Substitutions in a nanobody designed against an ABM domain-containing protein

Target, an ABM domain-containing protein: MLFRFVLWNLADSKTTIEELRRYLRDESVDQFEEVRGVRFKAWISDEVTERWGAVYLWESAEAARQELPSRARELIGKEPDVGEEFDVEATIEAHSRSRSSRAAGLPSSRSV

Starting nanobody: EVQLVESGGGLVKPGGSLRLSCAASGFTLSDYLTAWFRQAPGKEREFVSKIKITGDTDYADSVKGRFTISRDNAKNSLYLQMNSLRAEDTAVYYCARYGYSILTNEPIWGQGTLVTVSS

Modelled complex:
Amino acid sequence: MLFRFVLWNLADSKTTIEELRRYLRDESVDQFEEVRGVRFKAWISDEVTERWGAVYLWESAEAARQELPSRARELIGKEPDVGEEFDVEATIEAHSRSRSSRAAGLPSSRSV
Amino acid sequence: EVQLVESGGGLVKPGGSLRLSCAASGFTLSDYLTAWFRQAPGKEREFVSKIKITGDTDYADSVKGRFTISRDNAKNSLYLQMNSLRAEDTAVYYCARYGYSILTNEPIWGQGTLVTVSS
Repeated sequence: MLFRFVLWNLADSKTTIEELRRYLRDESVDQFEEVRGVRFKAWISDEVTERWGAVYLWESAEAARQELPSRARELIGKEPDVGEEFDVEATIEAHSRSRSSRAAGLPSSRSV
Repeated sequence: EVQLVESGGGLVKPGGSLRLSCAASGFTLSDYLTAWFRQAPGKEREFVSKIKITGDTDYADSVKGRFTISRDNAKNSLYLQMNSLRAEDTAVYYCARYGYSILTNEPIWGQGTLVTVSS
């Protein structure tokens, strides 16, 4: 299992955090449901410092290398300023209750 | 050496205006994300406004429509035009420059300039 995270500094981009939030609401979650081999994805930001990114848990390194749909890279107009990968040693999930819902799904897109 | 020096603070009546200046030296101000923050007595430092390398601006909700951030590249200076001032705008105002290092994004701060809004 592979952990990956990516970050953009938007200080030199015309793209805003609000535009990326809109894309996330309208498109990125739906694209996630079409990608296999992702266990977890979180979209992350810091509005004050103009940073946007994502973290991923991939089932395998092979899944992490698949070609993914359009994303923040396309909107921002550059590659992430940071991209790091780590082998995952262990995970836990702290569930106090479980529902059938999966309101957001788990994305595996390079879009963030 | 890298320095930011704020000026233009003072005492002003409610509804008044002030223009704060931040003179930058040791770097080109337009190559960085730069911002104004403020700190009222007994409170945490809070975001006021920022200007991106692109020239795009953003504001805290509490100051939108009243404050305007700008920069003058020829003078290597950042400005904050503050209109319709209120008592709650009383604070020490700081300018800040953010680095391009995404993992250690601590700003460089100026020393601050005091703004007091009082009758």

The site comprises the target's Leu10 to Thr16 loop, helical residues Glu47 to Thr49, and strand residues including Leu7, Asn9, Glu50, Arg51 and Val82. Numbering is sequential along each chain, and all substitutions are in the binder. Every structure and outcome here is a computed prediction, untested by experiment. Each variant is compared with the parent sequence, the best design so far.

Binder Thr54 in CDR2 rests on target Asp12, Ser13 and Lys14, while binder Ile102 in CDR3 lies against target Leu7, Trp8, Asn9, Arg51 and Val82. Does T54F+I102V hurt or help predicted binding?

Result: It hurts. No reliable bound arrangement emerges, so contacts cannot show which substitution is responsible.

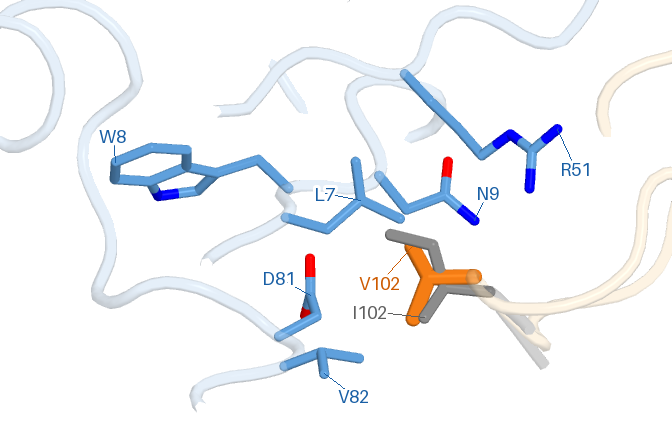
I102V is shown near target Leu7, Arg51 and Val82, with the old side chain gray, the new one orange and target residues blue. These views use one predicted model apiece and draw its polar contacts as dashes; a bond that most other predictions lack is treated as absent in the text.

Binder Asn105 in CDR3 grazes target Thr49 and Arg51. True or false: N105T is predicted to favor binding?

Result: False; modelled binding is about the same, and the parent sequence stays. Threonine only brushes target Arg51, and binder Ile102 loses contact with target Trp8. Exchanging small polar residues probably matters little here.

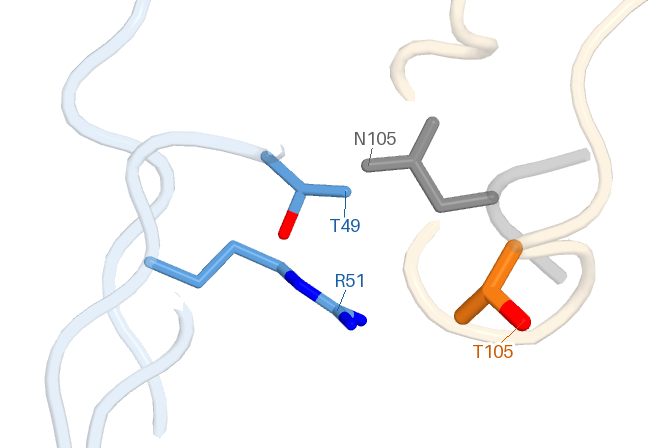
N105T is shown with target Thr49 and Arg51.

Binder Asp56 in CDR2 forms a salt bridge with target Lys14, and binder Tyr100 in CDR3 hydrogen-bonds to target Asp12 and Lys78. Would T54S+D56Y+Y100S+N105R, which also alters the contacts at binder Thr54 and Asn105, strengthen the modelled grip?

Result: No, it is predicted to weaken it. The binder cannot be placed with confidence, leaving the cause unresolved.

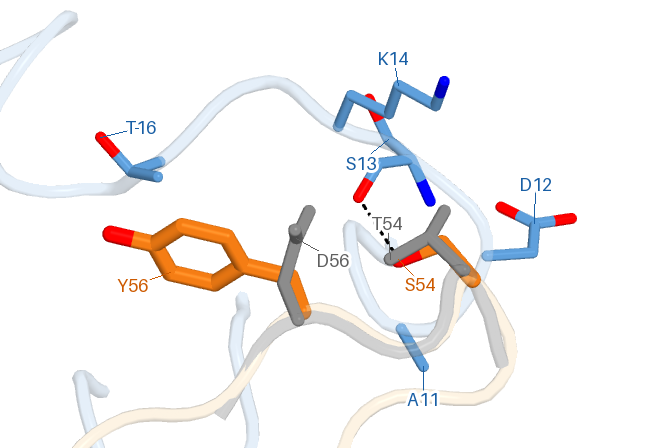
T54S+D56Y is shown with target Asp12, Ser13, Lys14 and Thr16.

Does D56I, replacing the binder aspartate paired with target Lys14, hurt or help predicted binding?

Result: It helps, and D56I is carried forward. Isoleucine lies against target Lys14, although binder Leu103 loses contact with target Phe5. Covering the lysine's hydrocarbon stem may be worth more than a salt bridge that competes with water.

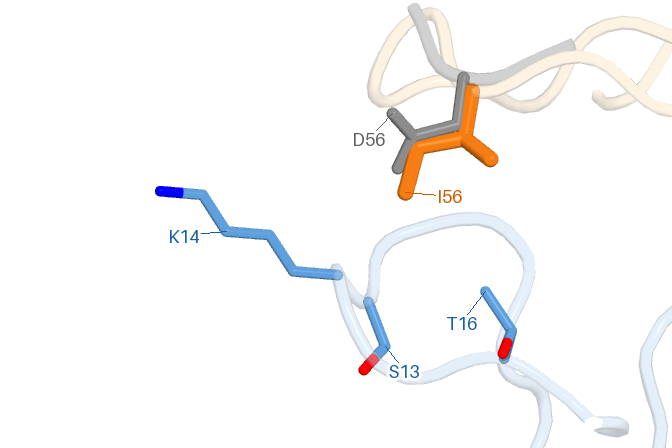
D56I is shown with target Ser13, Lys14 and Thr16.

Binder Ile53 in CDR2 touches target Ala11 and Asp12 and shares a backbone hydrogen bond with that alanine. True or false: I53W is predicted to favor binding?

Result: False; it strongly disfavors modelled binding. No dependable complex emerges. The bulky indole may prevent the close approach that backbone pairing requires.

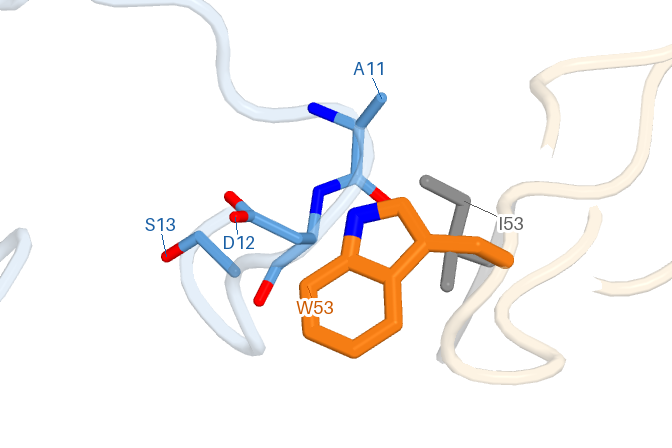
I53W is laid onto the parent's pose beside target Ala11, Asp12 and Ser13.

Binder Ile102 sits on the target's strands, while binder Asn105 skims target Asp46, Thr49 and Arg51. Would I102V+N105P strengthen the modelled grip?

Result: Yes, predicted binding strengthens, and both substitutions are kept. Valine preserves isoleucine's contacts, and proline settles against target Thr49 and Arg51. Binder Tyr100 gains a backbone hydrogen bond to target Asn9, and binder Leu103 regains target Phe5. Proline may brace CDR3 in a suitable shape, but neither substitution is tested alone.

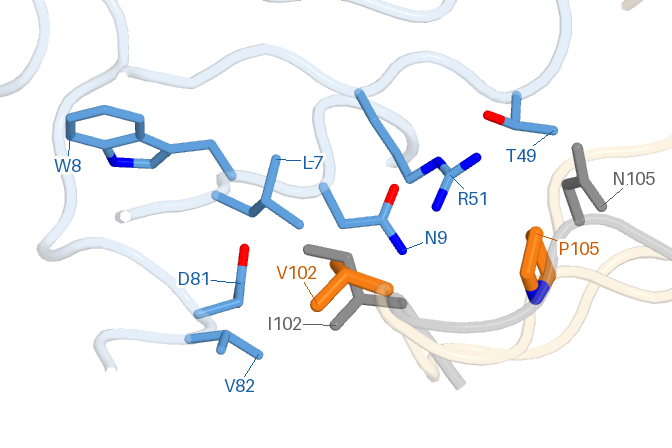
I102V+N105P is shown with target Leu7, Asn9, Thr49, Arg51 and Val82.

Binder Lys52 in CDR2 pairs with target Glu50 and hydrogen-bonds to the target backbone at Leu10, Ser13 and Thr15. Binder Leu33 and Tyr98 touch target Thr49, and binder Val102 covers the strands. Does L33R+K52N+Y98M+V102N hurt or help predicted binding?

Result: It hurts greatly, and the binder's placement becomes uncertain. Losing the lysine's network or putting an amide on a partly nonpolar patch could each contribute.

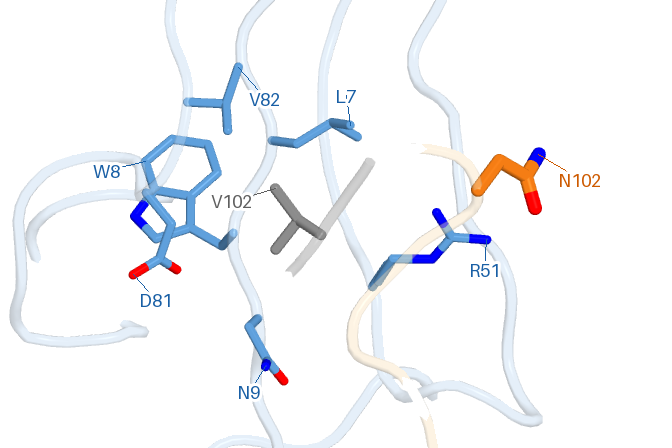
V102N is laid onto the parent's pose near target Leu7, Arg51 and Val82.

Binder Pro105 leans on target Thr49 and Arg51. True or false: P105E is predicted to favor binding?

Result: False; it disfavors modelled binding. Glutamate makes no lasting target contact despite the nearby arginine, suggesting that packing and loop shape matter more here than opposite charge.

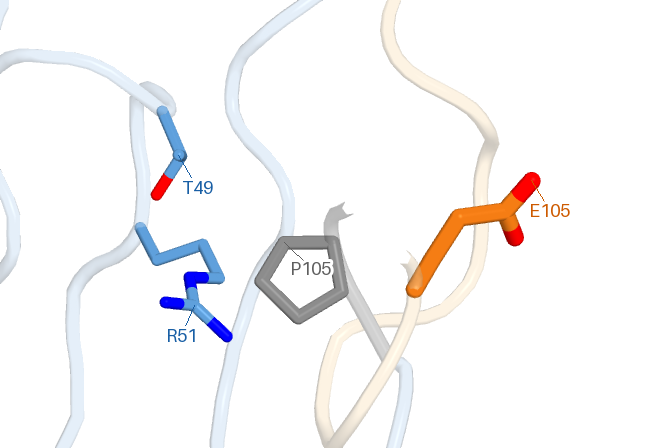
P105E is shown with target Thr49 and Arg51.

Binder Ile56 now contacts target Lys14 and Thr16. Would I56T strengthen the modelled grip?

Result: No, the predicted grip is far weaker. Threonine loses target Lys14 and only grazes Thr16, probably because it is too short and polar to cover that surface.

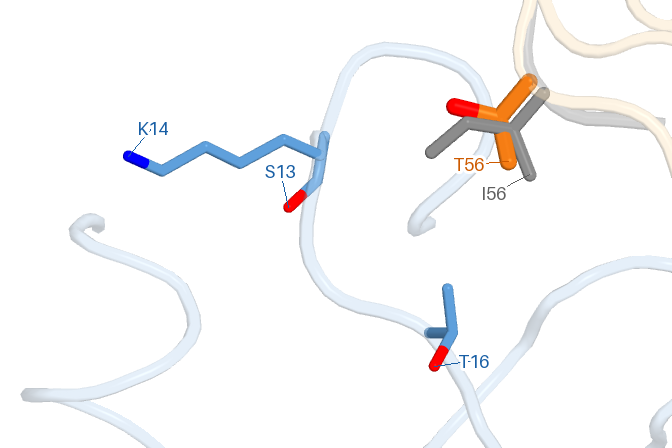
I56T is shown with target Ser13, Lys14 and Thr16.

Binder Thr54 nestles against target Asp12, Ser13 and Lys14. Does T54S hurt or help predicted binding?

Result: It hurts greatly. Serine hydrogen-bonds to the backbone of target Ser13 but gives up the packing. Threonine's methyl group appears to be worth more than this new bond.

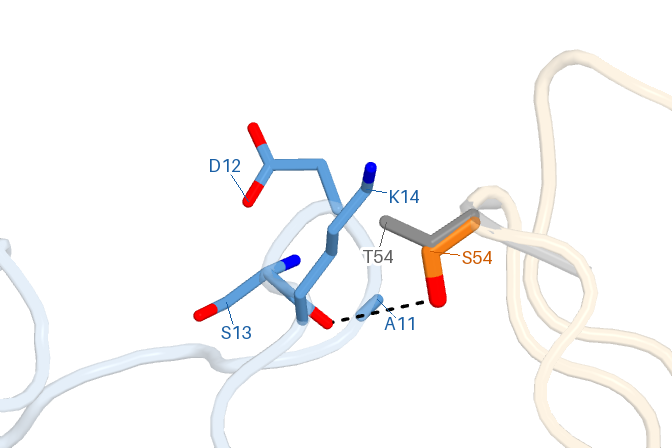
T54S is shown with target Ala11 through Lys14.

Binder Asp58 in CDR2 lies near the like-charged target Glu47. Binder Thr54, Tyr98 and Val102 touch the target's loop, Thr49 and strands, respectively. True or false: T54E+D58N+Y98Q+V102M is predicted to favor binding?

Result: False; it strongly disfavors modelled binding, with no trustworthy bound structure. Disturbing several packing positions may outweigh any relief of charge repulsion.

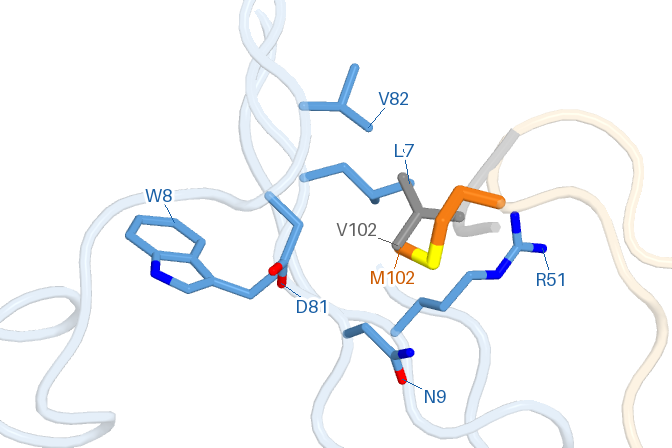
V102M is shown with target Leu7, Trp8, Arg51 and Val82.

Binder Thr54 and Ile56 cover the target loop, binder Pro105 meets target Thr49 and Arg51, and binder Ser101 has no steady partner. Would T54V+I56G+S101N+P105A strengthen the modelled grip?

Result: No, the predicted grip weakens. Valine retains target Asp12 and Ser13, glycine and asparagine make no stable contact, and alanine scarcely reaches proline's former partners. Lost packing at binder positions 56 and 105 is a plausible cause.

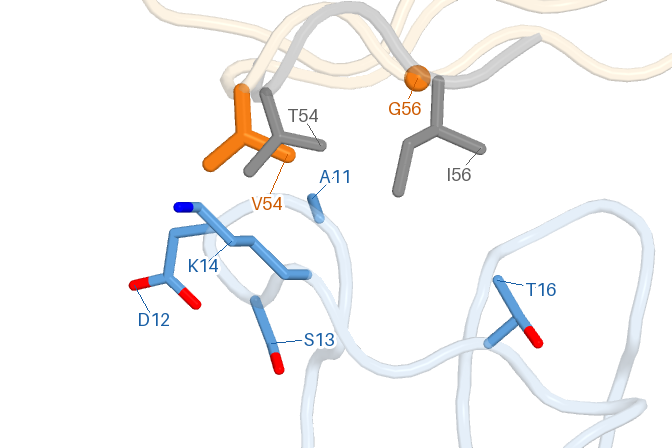
T54V+I56G is shown with target Asp12, Ser13, Lys14 and Thr16.

Binder Asp31 in CDR1 has no regular target contact, and binder Gly99 in CDR3 just reaches target Asn9. Does D31N+G99S hurt or help predicted binding?

Result: It hurts greatly, leaving no well-defined complex. The contacts do not explain this, though CDR3 might need glycine's backbone freedom.

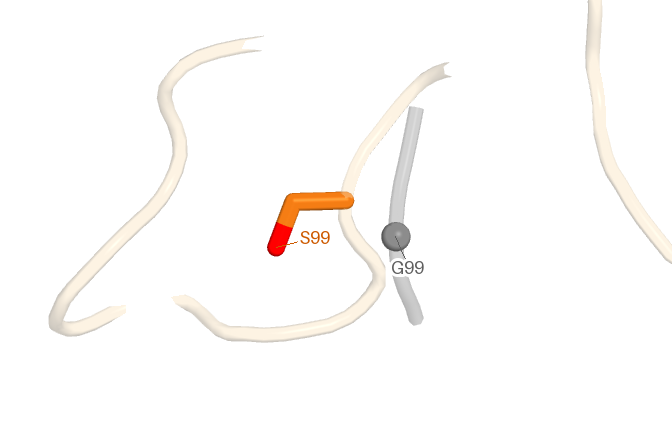
G99S is laid onto the parent's pose, with no target residue close enough to draw.

Binder Thr54 touches the target loop, binder Asp58 sits near target Glu47, and the backbone of binder Tyr100 bonds to target Asn9. Binder Thr104 has no steady partner. True or false: T54V+D58G+Y100N+T104N is predicted to favor binding?

Result: True, and all four substitutions join the parent sequence. Binder Val54 rests on target Asp12 and Ser13, binder Asn100 keeps the backbone bond, and binder Val102 gains target Trp8. Binder Gly58 and Asn104 make no lasting contact. Removing repulsion with target Glu47 may help, but no substitution is isolated.

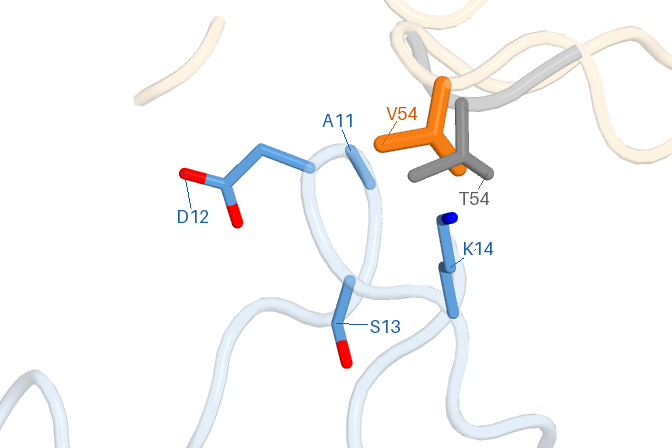
T54V is shown with target Ala11 through Lys14.

Binder Leu29 in CDR1 makes no persistent target contact. Would L29I strengthen the modelled grip?

Result: No, predicted binding stays roughly where it was, and L29I is not kept. Binder Leu33 gains contact with target Ala11, but the isoleucine itself stays off the interface, which probably explains the lack of effect.

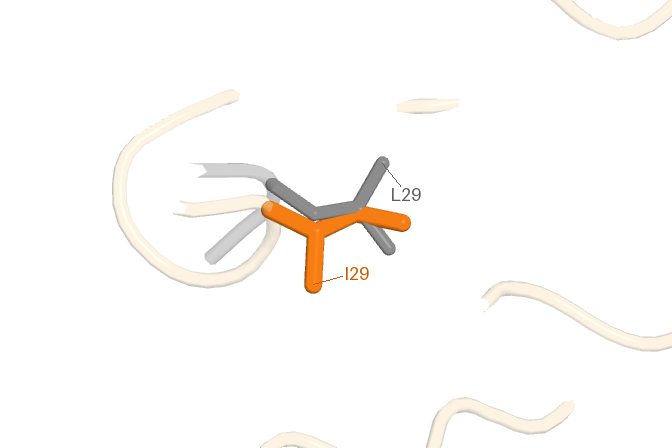
L29I is shown with no target residue close enough to draw.

Binder Ile56 covers target Lys14 and Thr16, binder Val102 and Leu103 share target Val82, and binder Pro105 meets target Thr49 and Arg51. Does I56Y+V102F+L103F+P105R hurt or help predicted binding?

Result: It hurts greatly, and no convincing placement emerges. Every replacement is larger, so crowding is plausible, though no single position can be blamed.

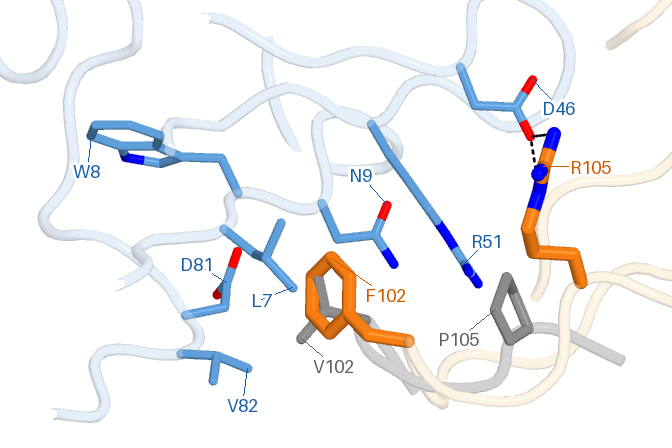
V102F+P105R is shown with target Leu7, Asp46, Arg51 and Val82.

The best design carries T54V+D56I+D58G+Y100N+I102V+T104N+N105P. It is predicted to bind far better than the start, with moderate confidence in its modelled interface.

Final nanobody: EVQLVESGGGLVKPGGSLRLSCAASGFTLSDYLTAWFRQAPGKEREFVSKIKIVGITGYADSVKGRFTISRDNAKNSLYLQMNSLRAEDTAVYYCARYGNSVLNPEPIWGQGTLVTVSS

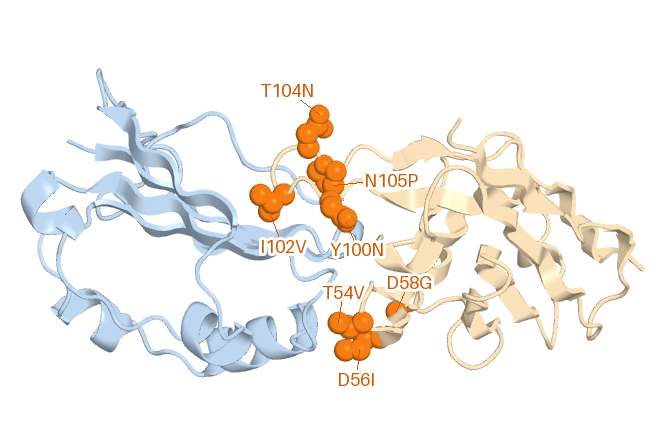
The final complex shows the target in pale blue and the binder in pale orange, with side chains that differ from the start as orange spheres.

The predictions favor a binder that surrounds polar anchors with compact nonpolar side chains. In CDR2, binder Lys50 and Lys52 pair with target Glu50 and bond to the target backbone, though neither is tested alone. Against the target loop, they favor isoleucine at binder positions 53 and 56 and a branched threonine or valine at 54. Binder Leu33, Phe47 and Tyr98 cover the target's Val48 and Thr49 patch. In CDR3, binder Val102, Leu103 and Pro105 supply aliphatic packing on the strands, while position 100 bonds through its backbone and can do without a ring.

The predictions argue against tryptophan at binder position 53, serine at 54, aspartate or threonine at 56 and glutamate at 105. More tentatively, since the evidence comes from combined substitutions, they favor keeping binder Gly99, avoiding large or polar residues at 102, and leaving no negative charge at 58 beside target Glu47.